# Redesigning a minibinder against GTP cyclohydrolase 1

The target is GTP cyclohydrolase 1 from Fokinia, the enzyme that opens the folate pathway from GTP; the chain used may be only one domain of it. No binder described here was made or tested, so the structures and the binding effects alike are computational predictions.

Target sequence: MSKVKEHEIENSIRKILEYIGENPDREGLSETPKRVVKAFKEYFSGYNQNHHEILGKTFTETAGYSDMIALTNLRVQSHCEHHIAPITGQAIVAYIPKNAVVGISKISRLVSMYSHRLQLQERLTKQILDAIDEVLTPYGTAVYISASHSCLSKRGICDDEAMVQTFAFSGDFLNSQLDYKQRFIALTQRV

The site combines a strand (Ile69 to Arg75), a loop running from Lys57 to Asp67, and a helix that begins near Ile104. Arg183 and Arg190, on another helix, lie at its edge. Much of the surface is greasy, with charged residues around it.

The starting template was a 65-residue minibinder. Its third strand pairs with the target strand, its first helix covers the loop, and its second helix reaches Arg190.

Starting design: GEVFVAGAVDPNTGEVFYRIIYSDDDYPLRLEVMEVGKERNYDVIIILTSEDDLSDESIRAMFRQ

Computed backbone of the complex, before any changes:
């Protein structure tokens, strides 16, 4: 008894089109309610996914490598919980392996999963960190997100190039006797 | 499509030993990069990129920036 039927959602989208002043029966809009429903299934597919399943593929043979591993240029495509407005940017994720390294695509898929929910950028950053720490138990984890927010017009800012940057760190990245944090921050300064 | 490039990068010069990784079936190639990272004390960096931009020059430039 918990799911709204798709036809009911489509009717609501139709009402939104009427509300903004459009004719939902015109040729360019007649299929738009169906397309919006389909798009939202994709945009918010992260609610149906589980970080344990995503991070399940690991490798234990590491050639003795015990320094940080950084993944860069990871895509962030999300929506803010305030207005369902786009948050678009990139992430850098690093971890210091203890027992295993994770499969090549799994960090990217984890970032995608949490991005495909209604979000706050700082929460998205922390969720990625916490999932890695929980499943992989590395010596440390670092997450950086740089993203633009279309809802910044709420603050009177109209500059699409304004980027919000968030960091999260755990374990050996927080150890001031080690240089992992400085090395990670240096990665965030590449273009 | 999208692919991964794993690189062992000299943090001082930006010189890189890299391998292109299409899937976990290519783990032996990723393992080579990790081995170079350990042997030379290089940083292991994995970059997500597109298949359209895989020339040697383009890949090396990704690790210098």
């Amino acid at each position: 008894m918990s799911k709204v039927k798709e036809h009911e959602i489509e009717n609501s989208i139709r009402k939104i089109l009427e509300y903004i002043g459009e004719n939902p029966d015109r040729e360019g809009l007649s299929e738009t309610p169906k397309r919006v429903v389909k798009a939202f299934k994709e945009y918010f597919s992260g609610y149906n996914q589980n970080h344990h399943e995503i991070l399940g593929k690991t490798f234990t043979e590491t050639a003795g490598y015990s320094d940080m591993i950084a993944l860069t240029n990871l895509r962030v495509q999300s929506h803010c919980e305030h207005h369902i407005a786009p948050i678009t940017g990139q992430a850098i994720v690093a971890y210091i392996p203890k027992n295993a390294v994770v499969g090549i695509s799994k960090i990217s898929r984890l970032v995608s999963m949490y991005s495909h929910r209604l979000q706050l950028q700082e929460r998205l950053t922390k969720q990625i960190l916490d999932a890695i720490d929980e499943v992989l138990t590395p010596y440390g984890t670092a997450v950086y997100i740089s993203a633009s927010h279309s809802c910044l017009s709420k603050r009177g800012i109209c500059d699409d190039e304004a980027m919000v940057q968030t960091f999260a760190f755990s374990g050996d990245f927080l150890n001031s006797q080690l240089d992992y944090k400085q090395r990670f921050i240096a990665l965030t300064q590449r273009v | 499509g999208e692919v991964f490039v794993a690189g062992a990068v000299d943090p001082n010069t930006g010189e890189v030993f890299y391998r292109i990784i299409y899937s976990d079936d290519d783990y032996p190639l990723r393992l080579e990069v990790m081995e170079v990272g350990k042997e030379r004390n290089y940083d292991v960096i994995i970059i997500l990129t597109s298949e359209d931009d895989l020339s040697d020059e383009s890949i090396r430039a990704m690790f210098r920036q």

## 1. I46V

The I46V mutant had weaker predicted binding than the template, so Ile46 stayed. This residue sits mid-strand in the binder, where its backbone pairs with Ala70 and Thr72 of the target and its side chain packs against Leu71 and Ile104. Valine is also greasy but one carbon smaller, so it may fill that pocket less well. The mutant's modelled pose was too uncertain to show its contacts.

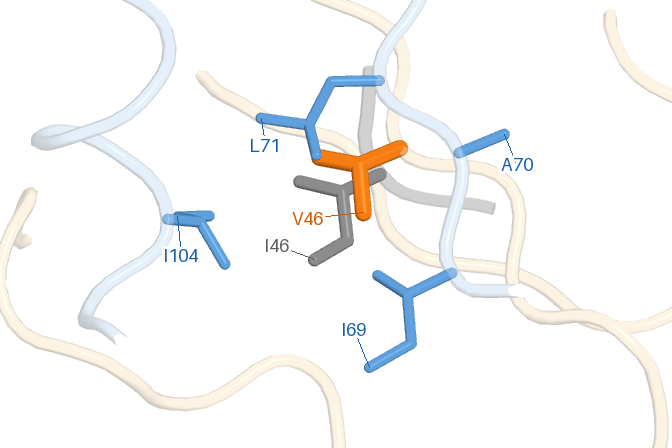
Close-up of I46V, old side chain gray and new one orange, with target residues Ile69, Ala70, Leu71 and Ile104 in blue. In every panel, a dashed line is a polar contact in that particular model; the text counts only contacts that most of the models share.

## 2. G37M

Putting methionine at position 37, on the binder's first helix, gave weaker predicted binding, and the glycine was kept. Gly37 makes only slight contact with the target's Tyr65. A long side chain needs room that a glycine does not, so crowding is a plausible cause, though no reliable pose was available to confirm it.

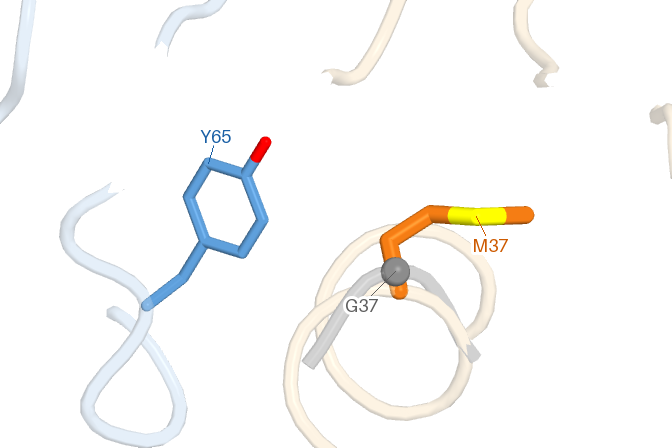
Close-up of G37M beside target residue Tyr65.

## 3. E35D

With E35D, predicted binding became much stronger, and the change was carried into the template. Position 35 is on the first helix, against the target's Ala63. Aspartate keeps the negative charge on a shorter side chain and still touches Ala63. Nearby, the binder's Met34 lost its contact with Thr62. Nothing in these contacts accounts for so large a gain.

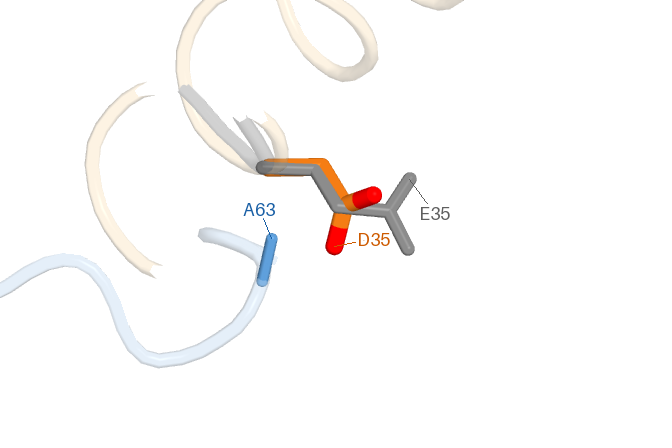
Close-up of E35D beside target residue Ala63.

## 4. F63Y

The F63Y mutant fell far behind the new template, with much weaker predicted binding, and was dropped. Phe63 lies on the binder's second helix, and its backbone hydrogen-bonds to the target's Arg190. Tyrosine keeps the ring and adds a polar hydroxyl, which may be poorly accommodated here. The model could not place this mutant with confidence, so the fate of the Arg190 bond is unknown.

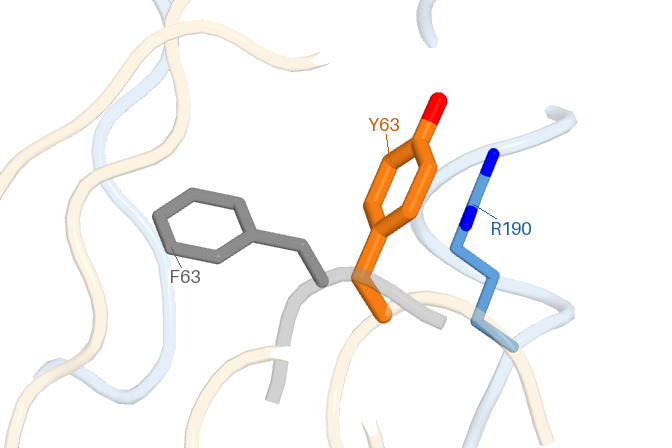
Close-up of F63Y, laid onto the earlier design's pose, with target residue Arg190.

## 5. M34L

Predicted binding was much weaker with leucine at position 34, so Met34 remained. In the template this first-helix residue packs against the target's Tyr65 and Val101. Leucine is just as greasy but shorter and branched, which suggests that shape matters here as well as greasiness. The mutant's own contacts could not be read reliably.

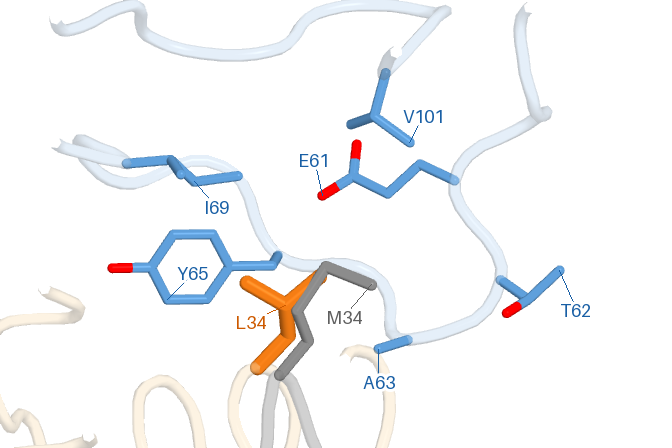
Close-up of M34L with target residues Glu61, Thr62, Ala63, Tyr65, Ile69 and Val101.

## 6. Y42F

Y42F, which removes a single hydroxyl, also made predicted binding much weaker, and the template kept its tyrosine. Tyr42 is in the loop leading into the binder's third strand and only grazes the target's Tyr65. The hydroxyl had no recorded partner on the target, and the mutant's pose was uncertain, so the contacts leave this loss unexplained.

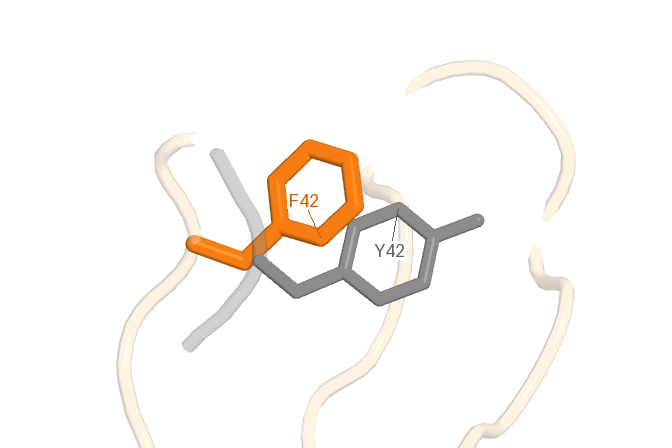
Close-up of Y42F, with no target residue near enough to be drawn.

## 7. L31F

The larger phenylalanine at position 31 brought much weaker predicted binding, and the change was rejected. Leu31, on the first helix, packs against Glu61, Thr62 and Ala63 of the target loop. The bulkier, rigid ring may not fit the space leucine fills. That remains an inference, because no trustworthy pose emerged for the mutant.

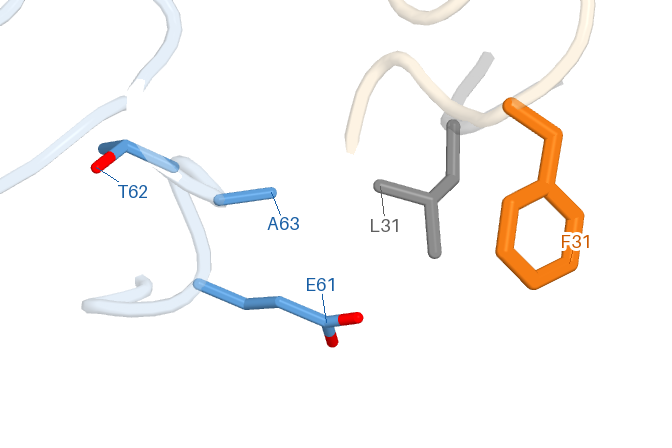
Close-up of L31F with target residues Glu61, Thr62 and Ala63.

## 8. I47Y

Replacing Ile47 with tyrosine left predicted binding much weaker, so isoleucine was retained. The residue is on the binder's third strand, yet it makes only light contact with the target's Thr72 and Asn73. Tyrosine is much larger and carries a polar hydroxyl, and its bulk may disturb the strand. The model gave no dependable view of the result.

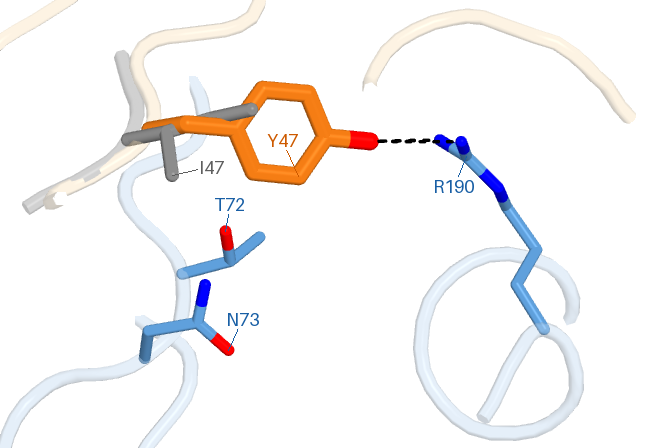
Close-up of I47Y with target residues Thr72, Asn73 and Arg190.

## 9. V44E

The V44E mutant showed much weaker predicted binding, and Val44 stayed in the template. Val44 opens the paired stretch of the third strand: its backbone bonds to Tyr65 and Ala70 of the target, while its side chain packs against Tyr65 and Ile69. Glutamate would place a negative charge against those greasy partners, a likely penalty. Its pose could not be assigned with confidence.

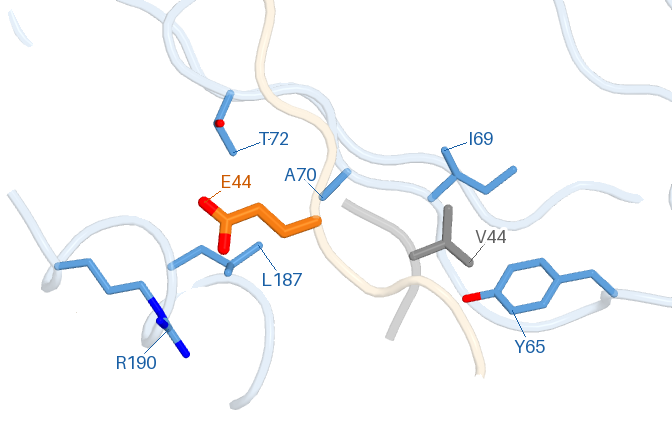
Close-up of V44E, laid onto the earlier design's pose, with target residues Tyr65, Ile69, Ala70, Thr72, Leu187 and Arg190.

## 10. I46V

Here I46V was made on the template carrying E35D, and predicted binding was much weaker; Ile46 was kept. The starting contacts were the same as before: backbone pairing with the target's Ala70 and Thr72, and packing on Leu71 and Ile104. The smaller valine may again leave that packing incomplete, but the mutant's pose was too unsure to check.

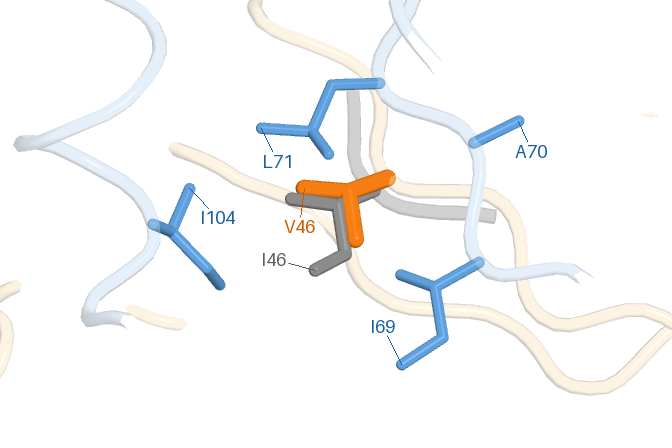
Close-up of I46V on the E35D template, with target residues Ile69, Ala70, Leu71 and Ile104.

## 11. V44M

Methionine at position 44 made predicted binding much weaker, and valine was kept. This time the pose was readable, and Met44 held every contact Val44 had: the backbone bonds to Tyr65 and Ala70, and the packing on Tyr65 and Ile69. The losses came elsewhere. The binder's Asp24 let go of Lys57 and Phe59, and Asp35 let go of Ala63, while Arg30, Met34 and Tyr42 each gained a contact. The longer side chain may have shifted the binder slightly.

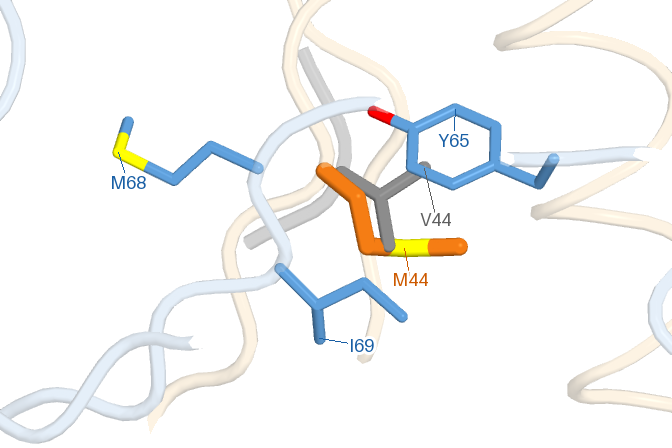
Close-up of V44M with target residues Tyr65, Met68 and Ile69.

## 12. Y27F

Y27F led to much weaker predicted binding, so the tyrosine remained. Tyr27, on the first helix, packs against the target's Phe59 and Val101, and its side chain hydrogen-bonds to the backbone of Glu61. Phenylalanine has no hydroxyl and cannot make that bond, which is a reasonable explanation, although the mutant's pose was not resolved with confidence.

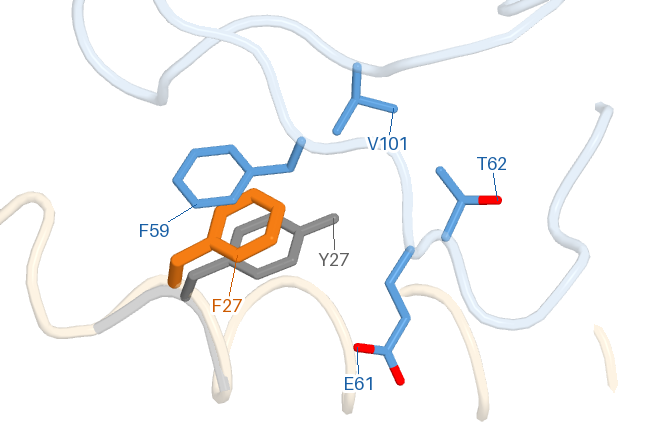
Close-up of Y27F, laid onto the earlier design's pose, with target residues Phe59, Glu61, Thr62 and Val101.

## 13. R30F

The R30F mutant had stronger predicted binding, and it became the template, now carrying E35D/R30F. Arg30, on the first helix, had hydrogen-bonded to the backbone of the target's Val102 and packed on Ile104. Phe30 gave up that bond but packed on Ile69, Val101 and Ile104, a greasy patch that should suit an uncharged aromatic ring. The binder's Asp24 also gained a salt bridge with Lys106 and hydrogen bonds to Ser105, while a few smaller contacts were lost.

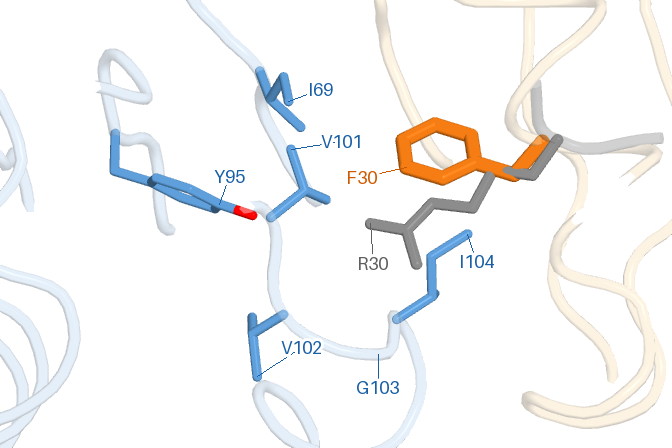
Close-up of R30F with target residues Ile69, Tyr95, Val101, Val102, Gly103 and Ile104.

## 14. I46V

On the E35D/R30F template, I46V left predicted binding about the same, and the template was not changed. Val46 reproduced all of Ile46's contacts: backbone bonds to Ala70 and Thr72, and packing on Leu71 and Ile104. The added greasy contact from Phe30, which also touches Ile104, may make the lost carbon matter less.

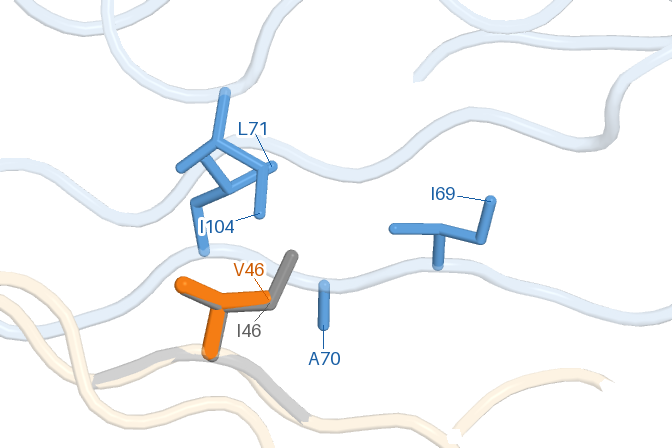
Close-up of I46V on the E35D/R30F template, with target residues Ile69, Ala70, Leu71 and Ile104.

## 15. F63K

With lysine at position 63, predicted binding was weaker, and Phe63 was kept. Its backbone bond to the target's Arg190 disappeared, and Lys63 found no lasting contact of its own. Two positive charges near each other would tend to repel, which may contribute. Farther off, the binder's Asp24 lost its backbone hydrogen bonds to Ile104 and Ser105.

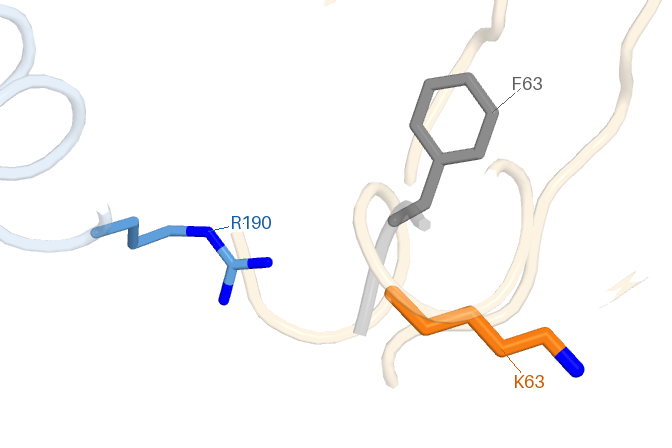
Close-up of F63K with target residue Arg190.

## The final design

The best design overall was the E35D/R30F template, whose predicted binding was much stronger than the starting design's.

Final design: GEVFVAGAVDPNTGEVFYRIIYSDDDYPLFLEVMDVGKERNYDVIIILTSEDDLSDESIRAMFRQ

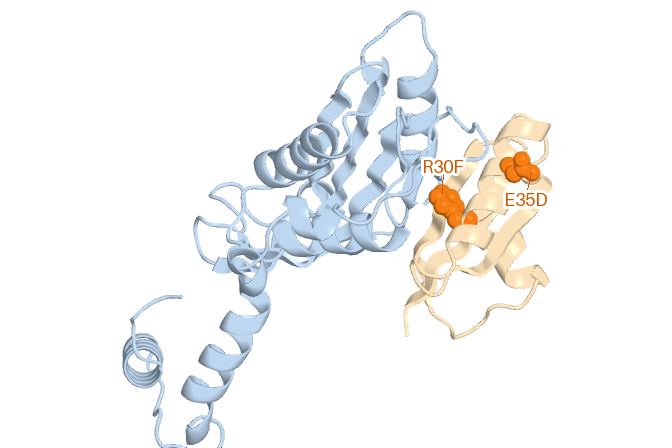
The whole final complex, target pale blue and binder pale orange, with the side chains that differ from the start, Phe30 and Asp35, as orange spheres.

## What this target wants from a binder

The predictions favor a greasy core framed by specific polar contacts. Against Ile69, Val101 and Ile104, position 30 does better with phenylalanine than with arginine. Leu31 and Met34 are best left alone, since other greasy side chains did worse at both positions.

On the pairing strand, position 44 favors a small, greasy valine over a charged or longer residue. Isoleucine is the safer choice at 46, although valine was tolerated once Phe30 was present. Tyrosine is best avoided at 47.

Tyr27 should keep its hydroxyl for the Glu61 backbone, and Tyr42 should stay too, for reasons the contacts do not show. Position 35 favors aspartate over glutamate, also without a clear cause. Gly37 should remain small, and Phe63, near Arg190, should be neither tyrosine nor lysine.

Asp24 facing Lys106, Asp43 facing Arg183 and Glu2 facing Arg75 suggest that acids suit the positive rim, but none of these three was varied, so that advice rests on modelled contacts alone.